Biochemist: This site on the single-stranded DNA-binding protein of Pseudomonas mixes exposed nonpolar and aromatic side chains with charges of both signs. How does a minibinder cover the greasy patches while satisfying the polar groups around them?

The target sequence is: MSMNKLNIGGNLAADARFNKVNDKSFAVSFTVMCNKRVKDESAEGGYRDNVTPYQVSRFLQTEESARKLAELLTKGRAVEVEGPFRKNAKDNVGSNGKTYKGWTLIADEIELGAKPKPKTDAPADQAA

The starting binder, 78 residues long, is: GRRFSDKELEEAWRAFLRYLKRKGIKLKDYKLDNPYDMAEIMNVMYDFLQKYAKKNGLPYEDLKRDANAYFNYMLERQ

Folding the sequences together gives this model.
């Protein structure tokens, strides 16, 4: 089989969803919002920030493992995901009428974000 | 690193809403729990923040960090 691997990092757009596919396959699905600087000649400095959503599914063989994973994959969670990138049967359509290519990253590996800080840590306390 | 107050972020948010109106973008036409729609609005947000930072002499990276959190919270309440 030819190599088909995509590695992306970003933050979850919403809590992951759990879905039983059959008695031996359980899917945990989520969207990763990937922000990167992209070249743009019209932008000051030649670069602009750009957000791309990536649909991701992780398939597991037991309901218990899938539910445990979904509990860790909450909105905003930083993740890195690696796996084959496969075309869906149909494209996604946004409410603005635009068609978005229907591709899903089938996760072979999921790395959860940096170690949790203590709950009393104030991550938003960033006075200059 | 500069941190922006809630008042400063609210002012930036109101300016963002005016920017959307000037661009002919109505948030009610978007389903913001759809990540593709949300990504489109976030990309307009980044364009706005870059221009807003330049116009007001503000450090863009610090503004982006603080406004990203604030604007995303506000967008979800739309």
């Amino acid at each position: 089989m030819s190599m088909n691997k995509l590695n992306i990092g970003g933050n979850l757009a919403a809590d992951a969803r759990f879905n039983k596919v059959n008695d031996k396959s359980f899917a945990v699905s989520f969207t990763v919002m990937c922000n990167k600087r992209v070249k743009d000649e019209s932008a000051e400095g030649g670069y602009r920030d750009n957000v791309t959503p990536y649909q991701v599914s992780r398939f597991l063989q037991t309901e218990e493992s899938a539910r445990k994973l979904a509990e860790l994959l909450t909105k905003g969670r930083a993740v890195e995901v690696e796996g084959p990138f496969r075309k869906n049967a149909k494209d996604n359509v946004g409410s603005n009428g635009k068609t978005y290519k229907g591709w899903t990253l089938i996760a072979d590996e999921i790395e959860l974000g940096a170690k949790p800080k203590p709950k009393t840590d104030a991550p938003a306390d960033q006075a200059a | 690193g500069r941190r922006f107050s809630d008042k400063e972020l609210e002012e930036a948010w109101r300016a963002f809403l005016r920017y959307l109106k000037r661009k002919g973008i109505k948030l009610k036409d978007y389903k913001l729990d759809n990540p593709y729609d949300m990504a489109e609005i976030m990309n307009v947000m980044y364009d706005f923040l870059q221009k807003y930072a330049k116009k007001n002499g503000l450090p863009y990276e610090d503004l982006k960090r603080d406004a990203n959190a604030y604007f995303n919270y506000m967008l979800e309440r739309q």

Structural biologist: We can take it step by step, making each change on the best design so far. All structures and binding effects here are computed predictions, not experimental measurements.

Biochemist: Start with Arg3Pro. This binder loop arginine only grazes target Asp125 and Gln126.

Structural biologist: Computed binding is about unchanged, so the starting design stays. Pro3 has no lasting contact, while binder Tyr73 picks up target Ala122 and Pro123. The arginine probably contributes little.

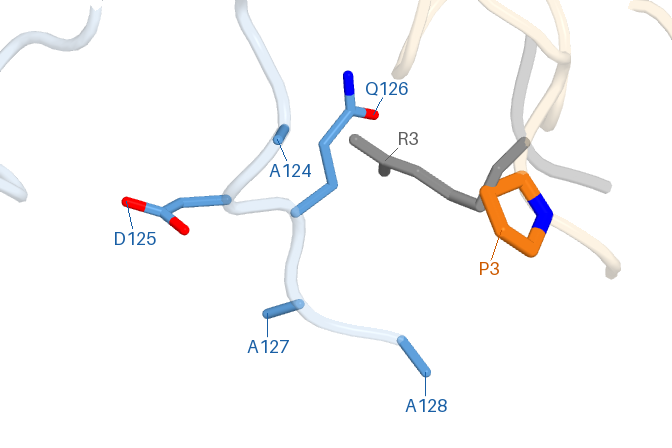
Arg3Pro near target Asp125 and Gln126, with the old side chain gray, the new one orange and target residues blue. Dashes in these pictures mark polar contacts in a single prediction; the description keeps to bonds found in a majority of the models.

Biochemist: What about Asp37Ser, in the binder's second helix? The aspartate hydrogen-bonds to target Ser95.

Structural biologist: It ranks lower. Serine bonds to Ser95, including its backbone, and binder Tyr30 settles against that residue, but binder Glu40 loses its salt bridge to target Lys98. That loss may outweigh the local gains.

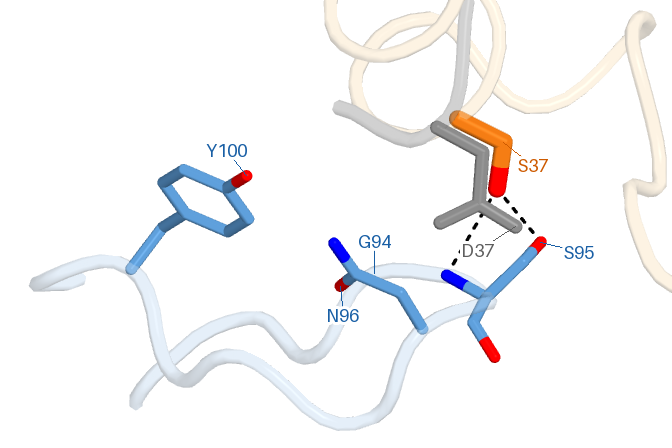
Asp37Ser beside target Gly94, Ser95, Asn96 and Tyr100.

Biochemist: Next door, binder Tyr36 lies against target Pro53, Gln55, Asn92 and Tyr100, hydrogen-bonding to Gln55 and Asn92. What does Tyr36Ile do?

Structural biologist: Computed binding goes down sharply, and the binder can no longer be placed reliably. Perhaps a branched side chain fits poorly where a flat ring lay.

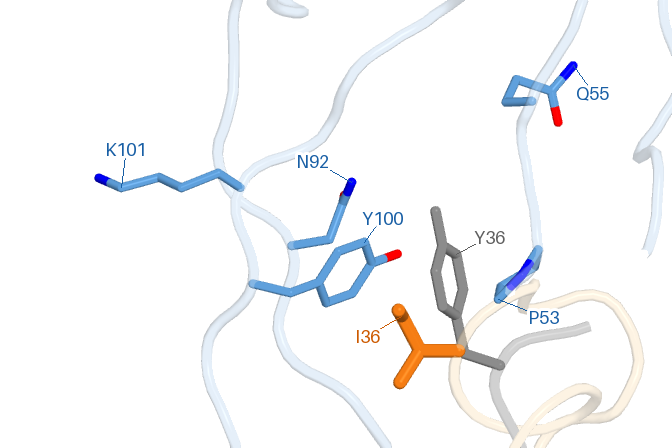
Tyr36Ile with target Pro53, Gln55, Asn92 and Tyr100.

Biochemist: And Arg3His/Ala39Trp? Arg3 skims the target's tail, while Ala39, in the second helix, rests on target Pro53.

Structural biologist: The pair scores far below the start, with no dependable binding geometry. I suspect tryptophan is too bulky for alanine's space, though this step doesn't separate the two substitutions.

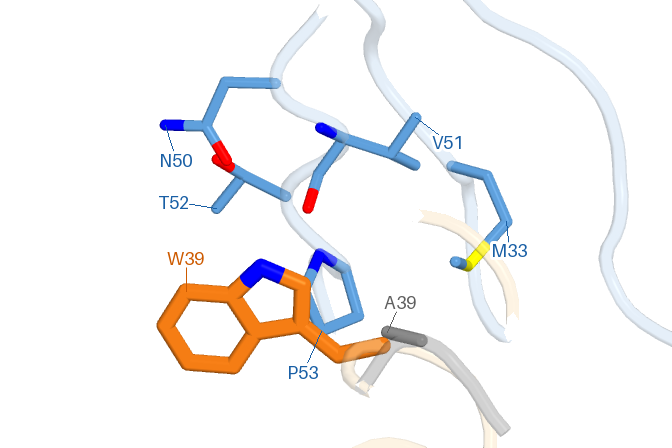
Ala39Trp with target Met33, Val51 and Pro53.

Biochemist: How does Tyr36Ser fare, replacing the ring that meets target Pro53 and Tyr100?

Structural biologist: It is expected to reduce affinity. Serine only brushes Pro53, the binder shifts, and its Asp37 and Glu40 lose their bonds to target Ser95, Lys98 and Tyr100. The ring seems to help position those neighbours.

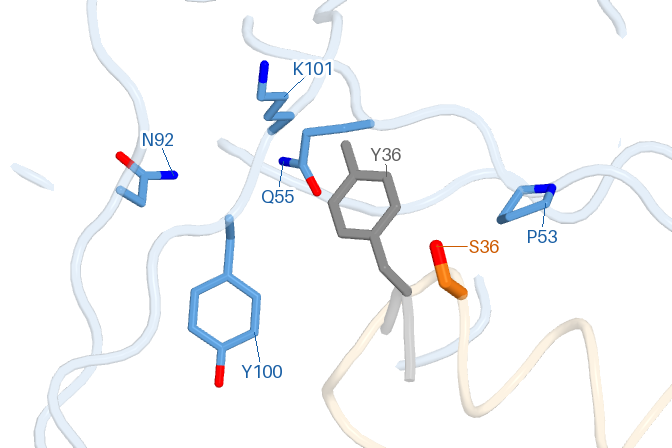
Tyr36Ser among target Pro53, Gln55, Asn92 and Tyr100.

Biochemist: And Tyr36Glu, exchanging that same ring for an acid?

Structural biologist: This ranks below the start. Glutamate hardly reaches target Pro53, the binder moves, and the salt bridge to target Lys98 disappears. A carboxylate is probably a poor cover for this largely nonpolar patch.

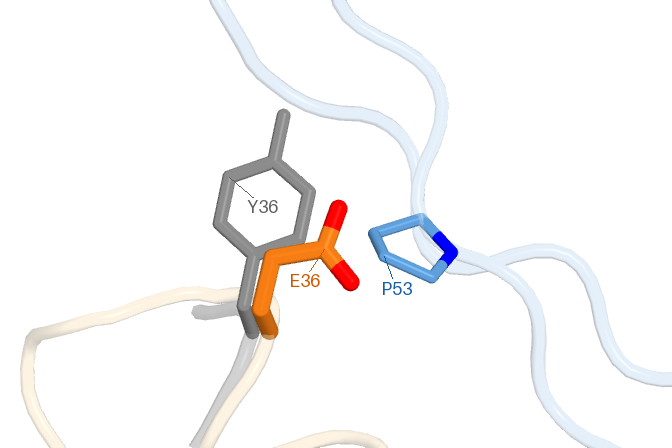
Tyr36Glu near target Pro53, with the old binder superimposed on the new pose.

Biochemist: Binder Tyr30, in a loop, lightly touches target Ser95 and Asn96. What happens with Tyr30Asn?

Structural biologist: It is expected to be a weaker binder, so the start still stands. Asn30 makes no persistent contact, and binder Met38 gains one with target Ala13. These contacts don't explain the drop.

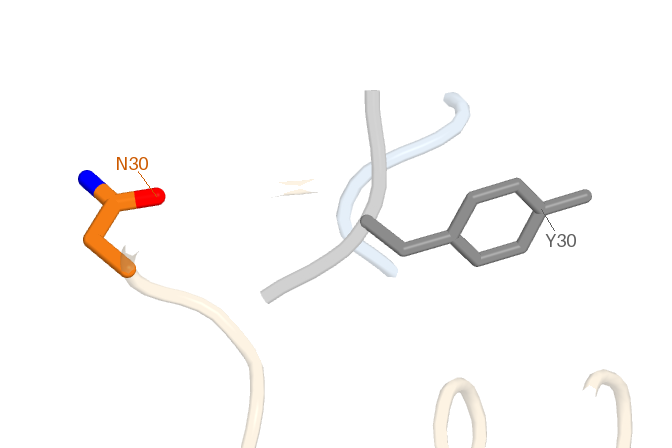
Tyr30Asn, with the old binder overlaid on the new pose and no target residue near enough to draw.

Biochemist: What of Asp37Glu? The aspartate's partner is target Ser95.

Structural biologist: Computed binding goes up, making this the best design so far. Glu37 hydrogen-bonds to Ser95, including its backbone, and nestles against target Gly94, Ser95, Asn96 and Tyr100. Binder Glu40 gains packing with target Lys98, although binder Lys54 loses its salt bridge to target Glu44. The extra methylene probably lets the acid reach along the loop.

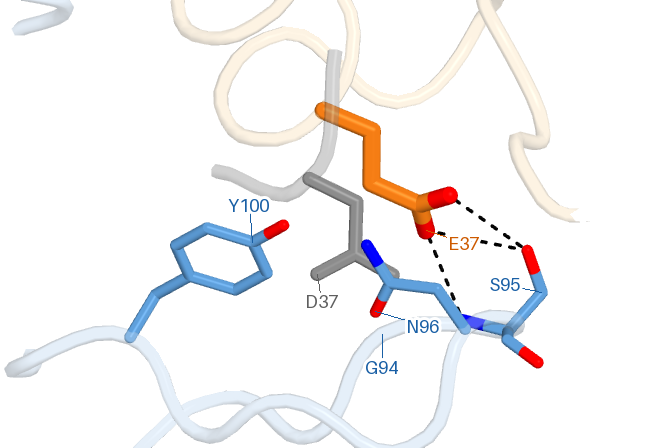
Asp37Glu beside target Gly94, Ser95, Asn96 and Tyr100.

Biochemist: With Glu37 carried forward, consider Tyr36Trp/Glu40Arg. Tyr36 now contacts target Pro53, Asn92 and Tyr100. Glu40, a helical turn away, pairs with target Lys98 and hydrogen-bonds to Tyr100.

Structural biologist: That ranks far lower and yields no trustworthy pose. Arginine may be repelled by Lys98 and tryptophan may crowd its patch, but their effects can't be separated here.

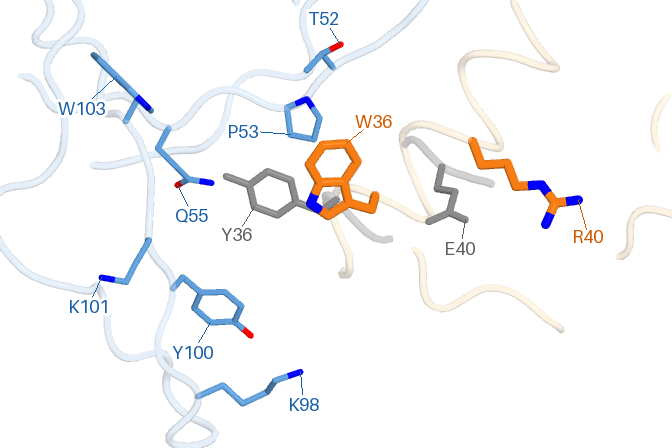
Tyr36Trp/Glu40Arg with target Pro53, Lys98, Tyr100 and Trp103.

Biochemist: What about Tyr36Ser/Glu40Asp, starting from those same contacts?

Structural biologist: It scores about level with the best design so far and isn't kept. Both new residues lean on target Tyr100, and Asp40 preserves the salt bridge and hydrogen bond. Serine alone ranks lower in the starting design, so its cost apparently depends on the acids at binder positions 37 and 40.

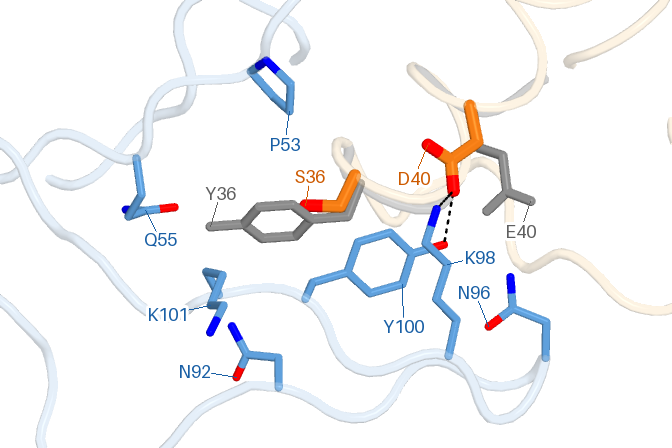
Tyr36Ser/Glu40Asp with target Pro53, Lys98 and Tyr100.

Biochemist: And Tyr36Glu/Glu40Arg, again replacing the ring on target Pro53 and the acid on target Lys98?

Structural biologist: Computed binding goes down steeply. Glu36 touches Pro53, but Arg40 finds no stable partner, and the binder shifts, losing contacts with target Gly94, Ser95 and Asn96. Both pairs containing Arg40 rank far lower, which casts suspicion on the charge reversal without isolating it.

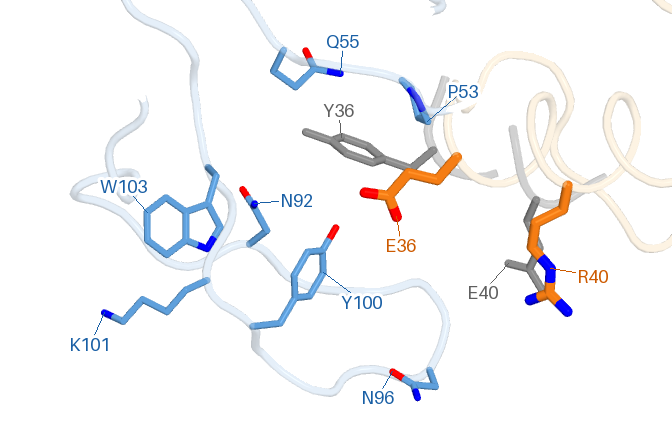
Tyr36Glu/Glu40Arg with target Pro53, Asn96 and Tyr100.

Biochemist: Ala39Arg/Lys54Glu changes two residues of the second helix. Ala39 sits on target Pro53, and Lys54 now just grazes target Glu44.

Structural biologist: This is expected to be a much weaker binder, and its placement is uncertain. As with tryptophan, a large residue at position 39 may not fit. An acid near Glu44 could also contribute.

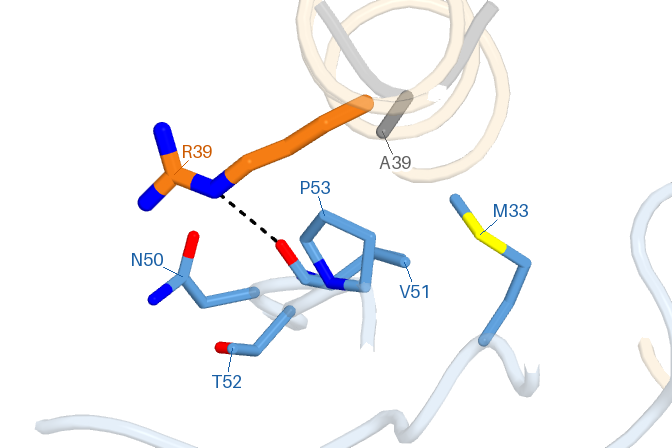
Ala39Arg with target Met33, Val51 and Pro53.

Biochemist: In the binder's third helix, Glu61 forms a salt bridge with target Arg37. What does Glu61Asn do?

Structural biologist: The ranking hardly moves, and Glu61 stays. Asparagine has no regular target contact, so the bridge seems to add little, perhaps because water competes for both charges.

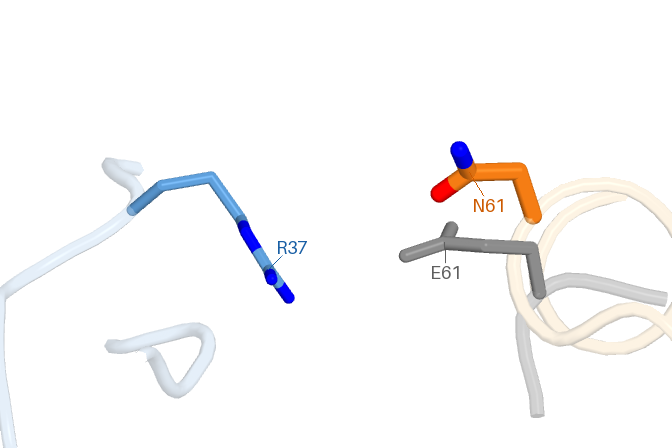
Glu61Asn near target Arg37.

Biochemist: Glu40Gln puts an amide in place of the acid that meets target Lys98 and Tyr100. How does it compare?

Structural biologist: It scores below the best design so far. Glutamine hydrogen-bonds to target Asn96 and Tyr100, but the salt bridge goes, along with some neighbouring packing against target Asn92 and Asn96. Since the two side chains are similar in size, the charge itself probably matters.

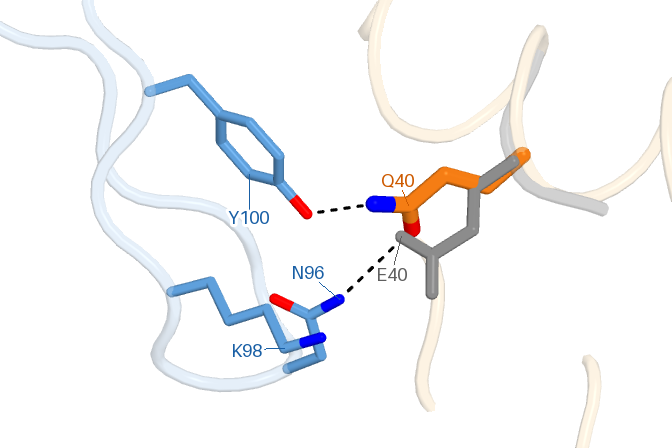
Glu40Gln with target Asn96, Lys98 and Tyr100.

Biochemist: And Tyr46Phe? This second-helix tyrosine hydrogen-bonds to target Asn35 and lies over target Asp49 and Val51.

Structural biologist: Predicted affinity is much the same, so tyrosine remains. Phenylalanine keeps the packing without the hydrogen bond, and binder Gln50 loses its bond to target Glu44. The ring appears to matter more than the hydroxyl.

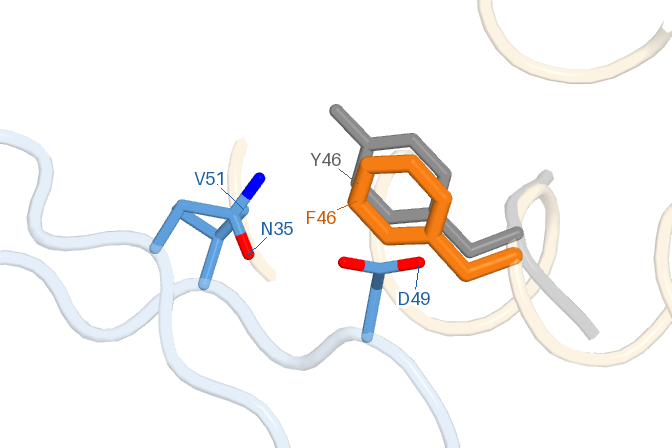
Tyr46Phe with target Asn35, Asp49 and Val51.

Biochemist: What if Glu61Ala trims the partner of target Arg37 to a methyl group?

Structural biologist: Computed binding holds roughly steady, and the substitution isn't adopted. Alanine makes no sustained contact, again suggesting that this salt bridge is dispensable.

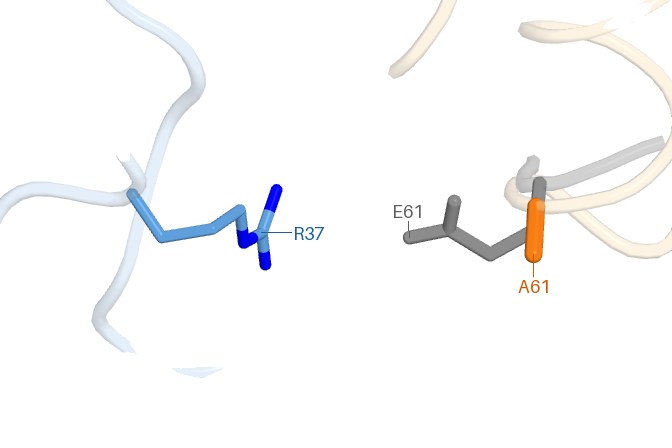
Glu61Ala near target Arg37.

Biochemist: Take Tyr36Phe/Gln50Pro. Tyr36 touches target Pro53 and Tyr100 and bonds to target Asn92. Gln50, later in the same helix, hydrogen-bonds to the backbone of target Glu44 and Tyr47.

Structural biologist: The pair ranks higher and becomes the best design so far. Phe36 keeps Pro53 and Tyr100, Pro50 rests against target Ala43, and binder Asn43 loses its packing with target Asn50. Nonpolar contact may compensate for the lost hydrogen bonds, and proline could reshape the helix, but neither substitution can be credited alone.

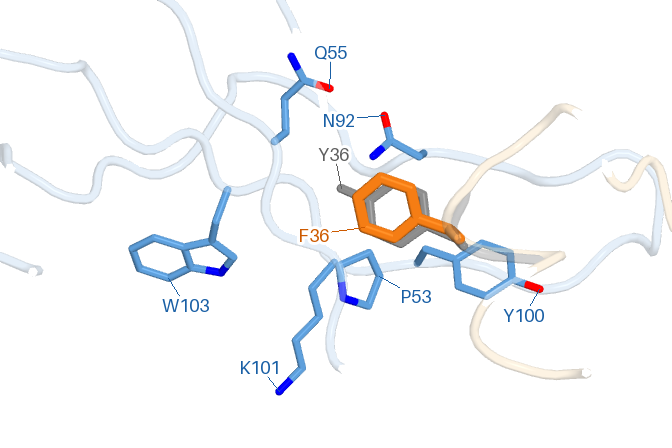
Tyr36Phe with target Pro53, Gln55, Asn92 and Tyr100.

Biochemist: On that design, what does Lys64Arg do? This third-helix lysine lies against target Asp49 and forms a salt bridge with it, close to the target's positive Arg37.

Structural biologist: It is expected to enhance affinity and is kept. Arginine has the same partners, while binder Tyr46 gains contact with target Asn50 and binder Tyr73 loses target Ala122. The broad guanidinium group may engage Asp49 better, though the contacts don't settle the reason.

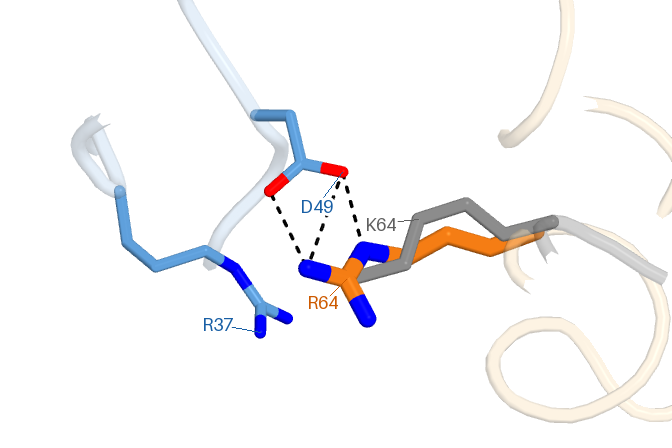
Lys64Arg with target Arg37 and Asp49.

Biochemist: Which design is best overall?

Structural biologist: The one carrying Tyr36Phe/Asp37Glu/Gln50Pro/Lys64Arg. It ranks far above the start, and its interface is predicted with confidence.

Its sequence is: GRRFSDKELEEAWRAFLRYLKRKGIKLKDYKLDNPFEMAEIMNVMYDFLPKYAKKNGLPYEDLRRDANAYFNYMLERQ

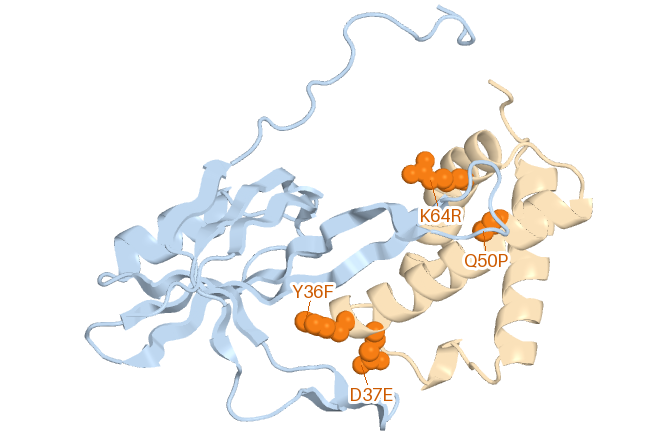
The whole final complex, with the target pale blue, the binder pale orange and side chains that differ from the start as orange spheres.

Biochemist: So what does this target want from a binder?

Structural biologist: The predictions favor an interface carried mainly by the binder's second helix. At position 36 they favor phenylalanine or tyrosine against target Pro53 and Tyr100, although serine is tolerated alongside Glu37 and Asp40. Position 37 does best with glutamate reaching the target loop around Ser95, and position 40 with an acid facing target Lys98.

Further along, either tyrosine or phenylalanine at 46 covers target Asp49 and Val51, and proline at 50 is favored together with Phe36. In the third helix, arginine at 64 is preferred over lysine opposite target Asp49, whereas the acid at 61 is optional.

The predictions argue against isoleucine or glutamate at 36, serine at 37, asparagine in place of Tyr30, and neutralizing position 40. They also suggest avoiding a positive charge at 40 and keeping 39 small, though both of those lessons rest on paired substitutions.